# Side-chain changes in a nanobody modelled against an Actinosynnema anti-anti-sigma factor

Target, an anti-anti-sigma factor from Actinosynnema (possibly a single domain of it): MRHHGRTPVVHVAGEVDLVSAPVLRGALDLALEHRPPVLVLDLREVRLLAVAGLAALTGACLRAGELTRLRVVATHHAVLRPLRVTALDRLVEVRPCLGEALAPF

Starting nanobody (VHH), 124 residues: QVQLVESGGGLVQTGDSLRLSCAASGRTSSIAVMGWFRQAPGKERELVAAIELSDGSTYYADFAKGRFTISRDNAKNMLYLRMSSLKPEDTAVYYCAAVGMRPDGSSITIKLYWGQGTQVTVSS

Computed backbone of the complex, before any changes:
Amino acid sequence: MRHHGRTPVVHVAGEVDLVSAPVLRGALDLALEHRPPVLVLDLREVRLLAVAGLAALTGACLRAGELTRLRVVATHHAVLRPLRVTALDRLVEVRPCLGEALAPF
Amino acid sequence: QVQLVESGGGLVQTGDSLRLSCAASGRTSSIAVMGWFRQAPGKERELVAAIELSDGSTYYADFAKGRFTISRDNAKNMLYLRMSSLKPEDTAVYYCAAVGMRPDGSSITIKLYWGQGTQVTVSS
């Protein structure tokens, strides 16, 4: 059990675009498979979050439903602005650091 | 942790064929997808073709369909782009890219790696 008792974290670095978004979607699906109470998506090292990446996040929110809280760690405008413009920041819990994203509650 | 080096670019004439190569080294077992991008002067970088390493599934941009073929030599960790019926509008710097996915305990890391690019110039 690779996720035994611990919050799954998906770390992403670089650009999230048409080529990388399917890999991100697959990783999110794998992390959601066992319906954890929280899933953390760490985007601190993402330099571009394109439309395909936003679509992957939207899909993860829909699959998570009310069973899994999706928390996003982001500090760069390259991630924060697309999240705000699309209103995804209303569907996920945006946190400034990994420690806060992993905190209980 | 993955290094990508492109080769095979050059100056060719309209209608010619050219094969680009990309050598991957380092932690190559973590690579899930490889692909080719291109960037012409004054334009944004665009995807040309990609291949998923698990099952060999391929994707081609509309401009590449029927003219370009992506392939991989698993034994040599080489990615190829065979370009035929080249046109002046194919003039660009071509970049090899790789998407790594690595599980580590309760975490999954996804990272995009880029080569330095190889110039392709197609004269009329």
């Amino acid at each position: 059990m690779r996720h035994h008792g611990r919050t799954p974290v998906v770390h992403v670095a670089g650009e999230v675009d048409l080529v990388s978004a399917p890999v991100l979607r697959g990783a999110l699906d794998l992390a959601l498979e066992h319906r954890p109470p929280v899933l953390v998506l760490d985007l601190r090292e993402v330099r571009l979050l394109a439309v395909a990446g936003l679509a992957a996040l939207t899909g993860a929110c829909l699959r998570a439903g009310e069973l899994t809280r999706l928390r996003v760690v982001a500090t760069h405008h390259a991630v924060l602005r697309p999240l705000r413009v699309t209103a995804l920041d209303r569907l996920v819990e945006v946190r400034p650091c990994l420690g806060e994203a992993l905190a209980p509650f | 942790q993955v290094q990508l080096v492109e080769s095979g670019g050059g100056l060719v004439q309209t209608g010619d064929s050219l094969r680009l190569s990309c050598a991957a080294s380092g932690r190559t077992s973590s690579i899930a997808v490889m692909g080719w991008f291109r960037q012409a002067p004054g334009k944004e970088r665009e995807l040309v073709a990609a291949i998923e390493l698990s099952d060999g599934s391929t994707y081609y941009a509309d401009f590449a369909k029927g003219r370009f073929t992506i392939s991989r030599d698993n034994a040599k960790n080489m990615l190829y782009l065979r370009m035929s019926s080249l046109k002046p509008e194919d003039t660009a710097v071509y970049y090899c890219a790789a998407v790594g996915m690595r599980p580590d305990g309760s975490s999954i890391t996804i990272k995009l790696y880029w080569g330095q690019g190889t110039q392709v110039t197609v004269s009329s």

The target site comprises a strand from Val9 to Ala13, a helical face bearing Ser20, Pro22, Val23, Leu24, Ala27 and Leu30, and the loop residues Arg6 to Pro8, Glu15 and Asp17 to Val19. Numbering is sequential along each chain and follows no antibody scheme.

Every structure described here, and every gain, loss or tie, is a computational estimate rather than a measurement. Each candidate carries one change and is compared with the reference, the best design up to that point. The first reference is the starting nanobody, which cannot be placed on the target with confidence.

## 1. I110M

I110M, in CDR3, is disfavored by the calculation. Methionine keeps the position hydrophobic but exchanges a branched side chain for a longer, more flexible one. Neither design has a reliable placement, so contacts cannot explain the difference.

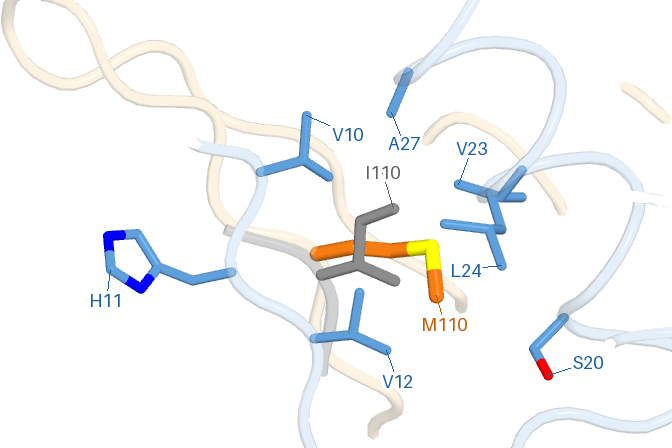
I110M near target Val12, Val23 and Leu24, with the old side chain gray, the new one orange and target residues blue, as in all close-ups. Only one of the repeated predictions is pictured each time, with dashes for its possible hydrogen bonds; the discussion ignores those that don't recur across predictions.

## 2. K111L

The calculation disfavors K111L, at the next CDR3 position. Leucine removes a positive charge and adds hydrophobic surface. The binding mode remains undefined, and the reference keeps Lys111.

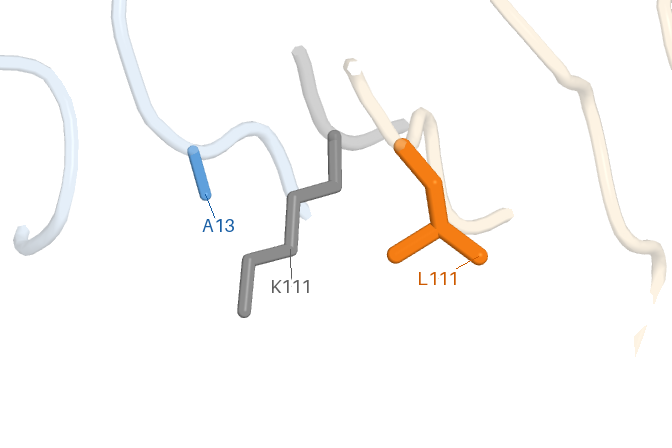
K111L with target Ala13.

## 3. I108V

Shortening a CDR3 side chain through I108V is disfavored. Valine preserves the branching of isoleucine with one carbon fewer. With both poses uncertain, the decline cannot be traced to a lost contact.

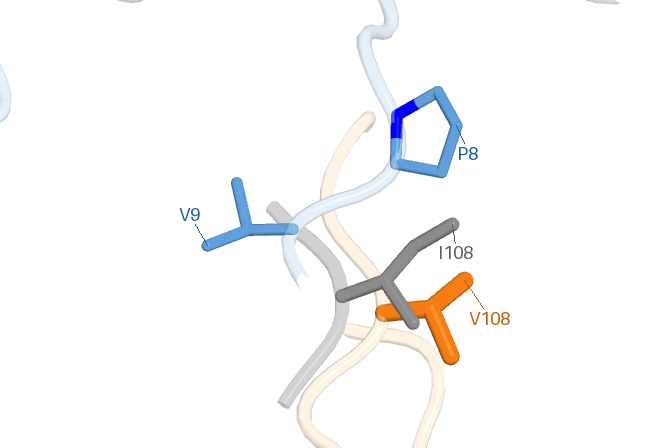
I108V with target Pro8 and Val9, the old binder overlaid on the new pose.

## 4. V33I

V33I, in CDR1, is disfavored by the calculation. It adds one carbon to a branched hydrophobic side chain, and the nanobody still finds no settled position on the target.

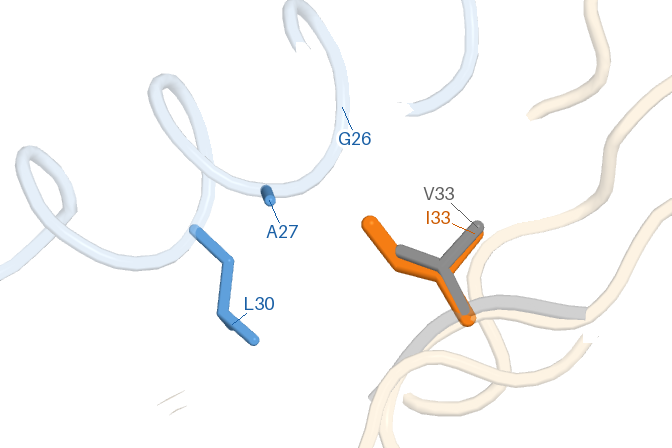
V33I with target Gly26, Ala27 and Leu30, the old binder overlaid on the new pose.

## 5. K111T

The calculation also goes against K111T in CDR3. Threonine is small and polar, unlike the leucine tried earlier, but both remove the charge and reach of lysine. One of those properties may matter, although no dependable pose is available to show how.

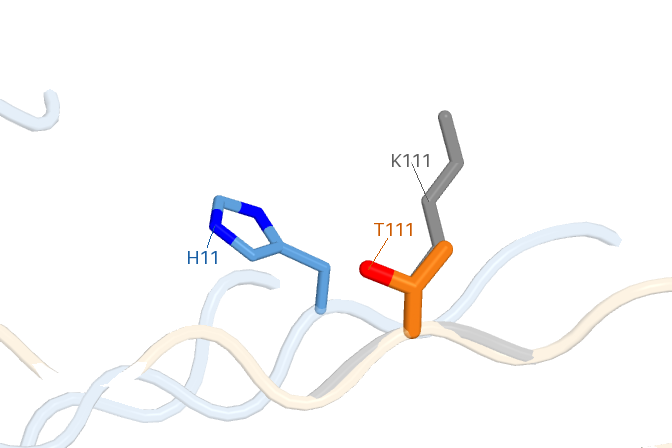
K111T with target His11, the old binder overlaid on the new pose.

## 6. V99L

V99L, near the start of CDR3, is disfavored. Leucine is larger than valine and branches farther from the backbone. The complex is too uncertain to tell whether size or shape is responsible.

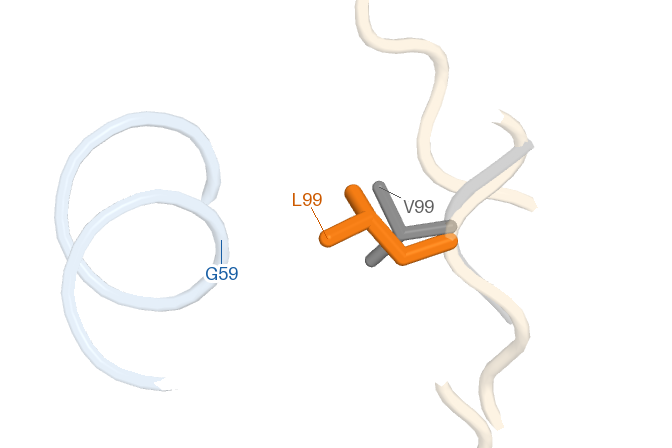
V99L with target Gly59, the old binder overlaid on the new pose.

## 7. Y59T

In CDR2, the calculation disfavors Y59T. Threonine retains a hydroxyl group but gives up the broad aromatic ring. No interaction can be assigned with confidence to either residue at this stage.

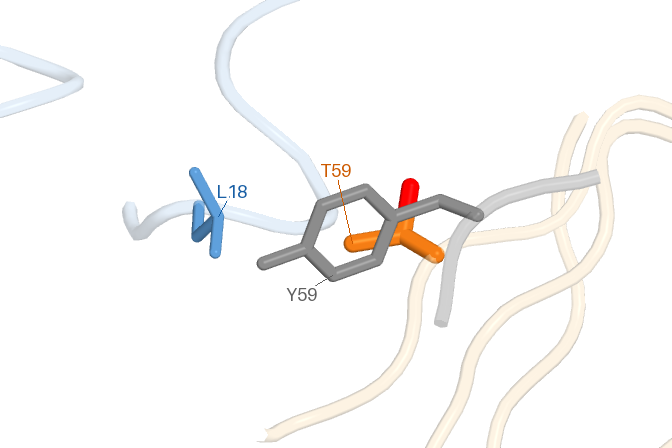
Y59T with target Leu18.

## 8. I110R

I110R is disfavored by the calculation. It puts a long, charged side chain at a hydrophobic CDR3 position and leaves the placement unresolved. Methionine also does worse here, which suggests that the shape of isoleucine matters as well as its lack of charge.

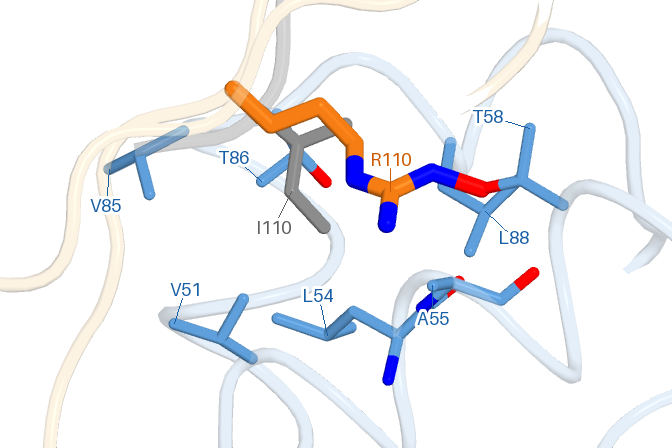
I110R with target Leu54, Ala55, Val85 and Leu88, the old binder overlaid on the new pose.

## 9. V33Y

Introducing an aromatic ring into CDR1 with V33Y is disfavored. Tyrosine, like isoleucine, enlarges this position, so extra bulk may be unwelcome. Without a trustworthy pose, that reading is tentative.

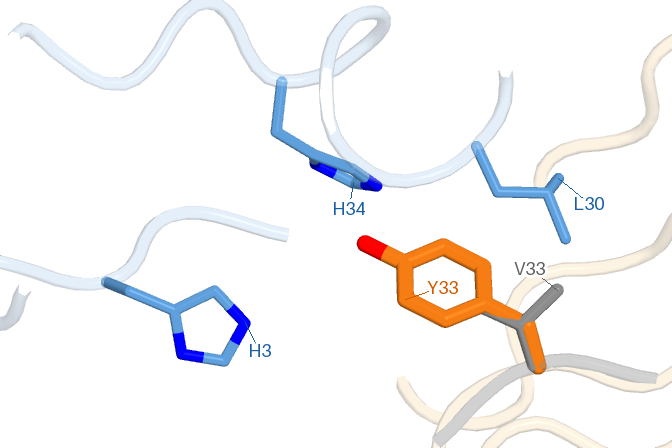
V33Y with target His3, Leu30 and His34, the old binder overlaid on the new pose.

## 10. S107E

S107E, in CDR3, is favored by the calculation and becomes the reference. The design with Ser107 has no reliable placement, whereas this candidate adopts a defined one. Glu107 lies against target Val9 and His11 and forms a hydrogen bond to His11.

Glutamate reaches farther than serine. Its methylene groups can rest on a nonpolar neighbor while its carboxylate can accept a hydrogen bond from histidine. That combination plausibly helps to locate CDR3 along the target strand.

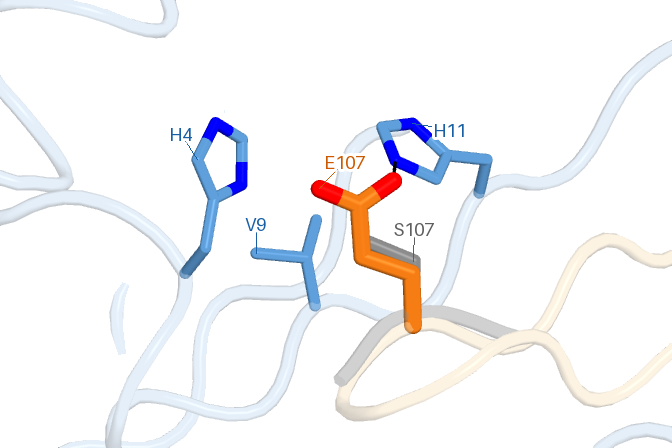
S107E with target His4, Val9 and His11.

## 11. K111R

The calculation is indifferent to K111R, and the reference is unchanged. In CDR3, Lys111 only grazes target Ala13. Arg111 sits more fully against it and forms a salt bridge with target Glu45, but nanobody Ile108 loses its contact with target Leu30.

The gain and loss may offset each other. Of the replacements tried here, only arginine keeps the positive charge and only arginine is tolerated, although leucine and threonine are tested without Glu107.

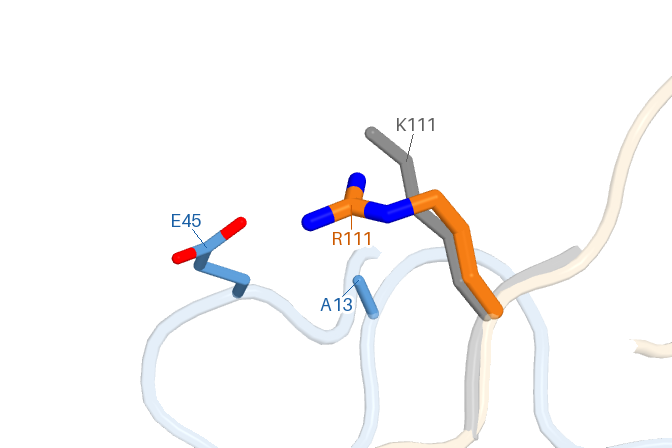
K111R with target Ala13 and Glu45.

## 12. M101Y

M101Y is strongly disfavored. In the reference, Met101 of CDR3 rests on Val23 and Ala27 of the target helix. With tyrosine, the nanobody can no longer be positioned reliably. A flexible methionine can adapt to these small nonpolar residues, whereas a rigid ring with a polar tip probably fits poorly.

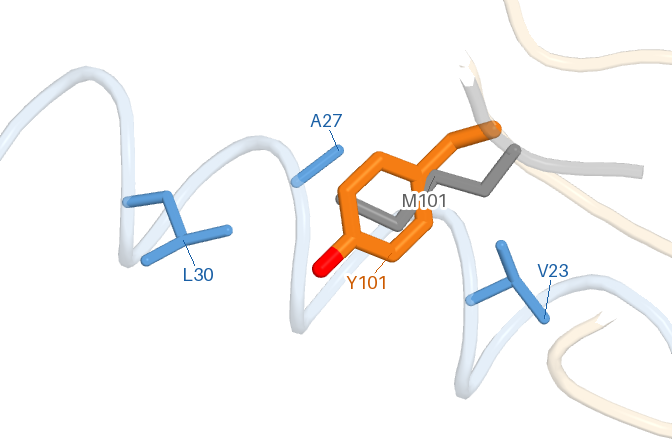
M101Y with target Val23, Ala27 and Leu30.

## 13. E52R

Reversing a CDR2 charge with E52R makes no appreciable difference to the calculation. Neither Glu52 nor Arg52 keeps a consistent contact with the target, which is the likely reason that the sign of the charge matters so little. Glu52 is retained.

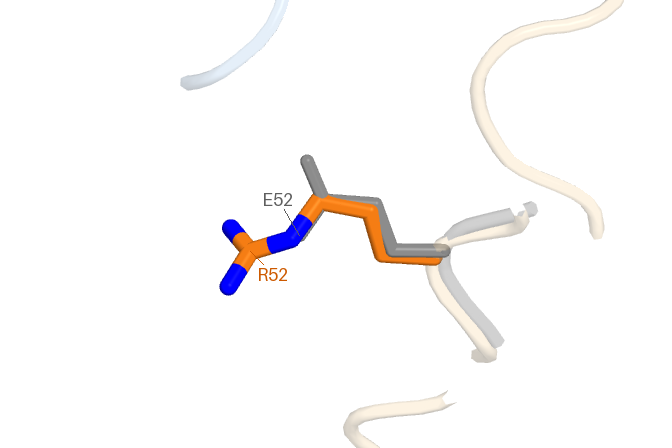
E52R, with no target residue close enough to be drawn.

## 14. L112I

L112I, near the end of CDR3, is neutral in the calculation and is not carried forward. Leu112 forms a backbone hydrogen bond with target Ala13 and leans on Glu15. Ile112 contacts Gly14, Glu15 and Ser20, but lacks that bond.

Broader packing may compensate for the lost backbone pairing. Neither hydrophobic isomer offers a polar side-chain partner to this acidic part of the target.

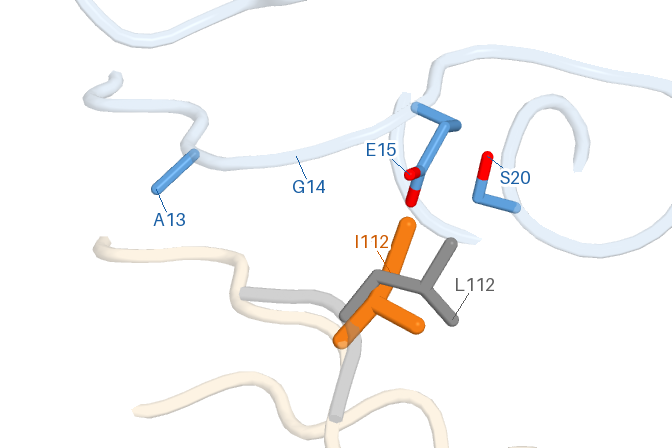
L112I with target Ala13, Gly14, Glu15 and Ser20.

## 15. V33A

The calculation favors V33A, which joins S107E in the reference. Val33 of CDR1 presses on target Val19 and Val23, while Ala33 makes only marginal contact with them. Elsewhere, nanobody Glu52 now meets target Pro22, and Ser106 meets target Arg6.

The smaller side chain may let the nanobody settle more closely over the wider site. This agrees with the poorer results for isoleucine and tyrosine, although those come from a design without a defined pose. Less contact at one residue can thus accompany a better predicted interface.

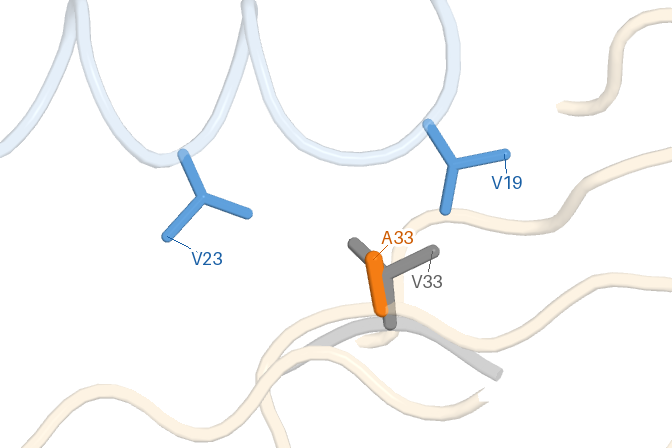
V33A with target Val19 and Val23.

## 16. S106G

S106G is heavily disfavored by the calculation. Ser106, in CDR3, lies against target Arg6 and forms a backbone hydrogen bond with Val9. With glycine, the defined pose is lost.

Glycine could in principle make the same backbone bond, but it has no side chain to set against Arg6 and allows far more conformations. The added freedom may loosen the segment that pairs with the target strand.

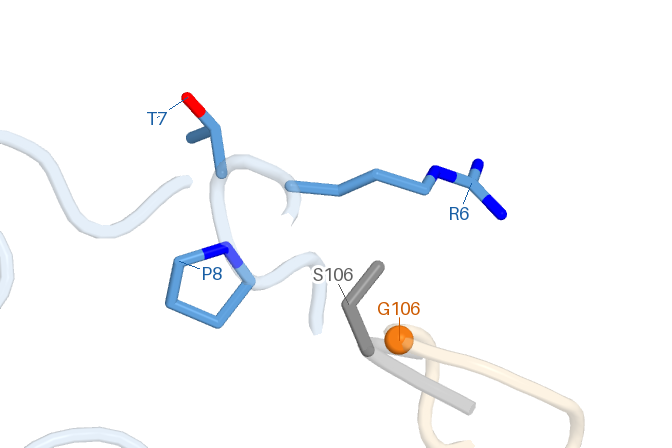
S106G with target Arg6, Thr7 and Pro8.

## 17. V99I

The calculation strongly disfavors V99I. Val99 of CDR3 nestles against target Val19, Ser20 and Val23, and adding a single carbon leaves the nanobody without a dependable placement. Leucine is also disfavored here, in the starting design. Both results suggest that valine already fills the available space.

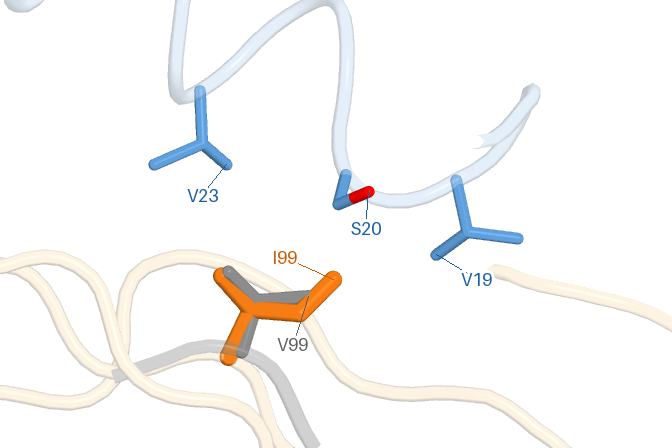
V99I with target Val19, Ser20 and Val23.

## 18. L112K

L112K is strongly favored and is carried into the reference. Like Leu112, Lys112 forms a backbone hydrogen bond from CDR3 to target Ala13. The leucine's packing on Glu15 gives way to a salt bridge with target Asp17.

A long, positively charged side chain suits a loop that carries both Glu15 and Asp17. Since isoleucine brings no gain at this position, the benefit probably comes from complementing the target's charge while preserving the backbone pairing.

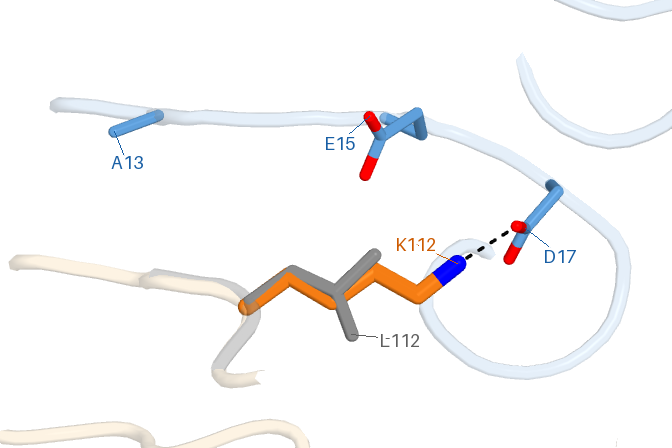
L112K with target Ala13, Glu15 and Asp17.

## 19. Y59M

Y59M, in CDR2, leaves the calculated outcome essentially unchanged, and the reference keeps tyrosine. Tyr59 lies against target Leu18, which Met59 only brushes, while nanobody Ala50 gains a contact with target Val19.

The new contact may make up for the diminished one. Together with the earlier decline for threonine, this hints that the position prefers a sizeable, largely nonpolar side chain, which need not be aromatic.

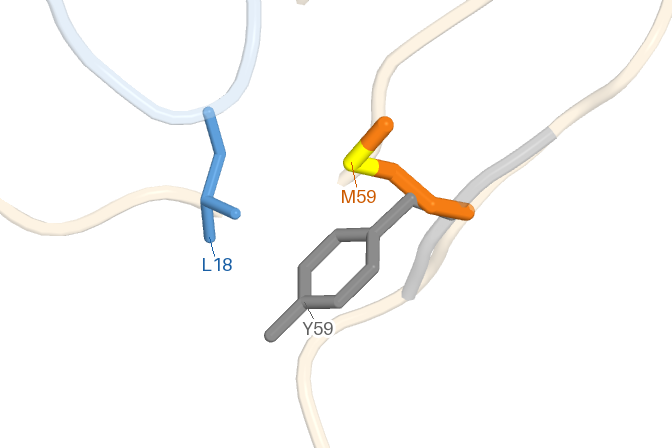
Y59M with target Leu18.

## The resulting design

The best design combines V33A, S107E and L112K. The calculation strongly favors it over the starting nanobody and predicts its interface with confidence.

Final sequence: QVQLVESGGGLVQTGDSLRLSCAASGRTSSIAAMGWFRQAPGKERELVAAIELSDGSTYYADFAKGRFTISRDNAKNMLYLRMSSLKPEDTAVYYCAAVGMRPDGSEITIKKYWGQGTQVTVSS

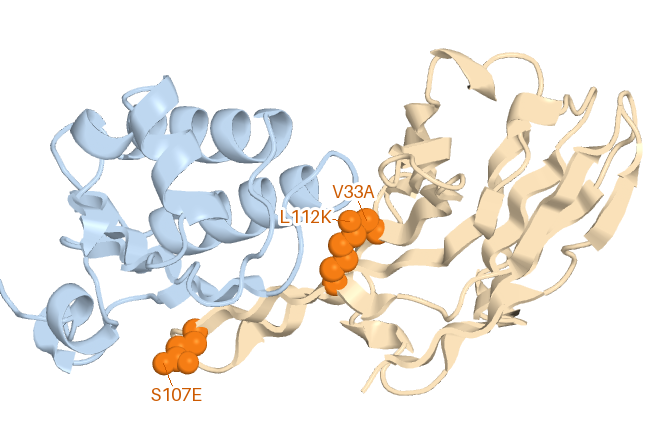
The whole final complex, with the target pale blue, the binder pale orange and the side chains that differ from the start as orange spheres.

## What the predictions favor at this site

The predictions favor a CDR3 that runs alongside the target strand. Backbone hydrogen bonds join nanobody Ser106 to target Val9, Ile108 to Val9 and His11, Ile110 to His11 and Ala13, and Lys112 to Ala13. The two isoleucines also reach toward the target helix: Ile108 packs against Val10, Ala27 and Leu30, and Ile110 against Val12, Val23 and Leu24. In the starting design, isoleucine is preferred to each replacement tried at these positions.

Polar side chains are favored where they meet a suitable partner. Glutamate at nanobody position 107 hydrogen-bonds to target His11, and lysine at 112 pairs with Asp17, giving the largest single computed gain. Nearby, framework Trp114 packs on and hydrogen-bonds to target Glu15. A long basic residue appears to suit position 111, although the added salt bridge from arginine brings no net benefit.

Around target Val19 and Val23, the predictions favor modest hydrophobic side chains: alanine at nanobody position 33, valine at 99 and flexible methionine at 101, with Ala32 also resting on Val23. Nanobody Leu47 and Tyr59 cover target Leu18, Phe37 lies against Asp17 and Val19, and Glu52 meets Pro22.

The changes to avoid, on these predictions, are added bulk at 33 or 99, tyrosine at 101 and glycine at 106. With less certainty, because no pose supports them, the same applies to threonine at 59 and loss of the positive charge at 111.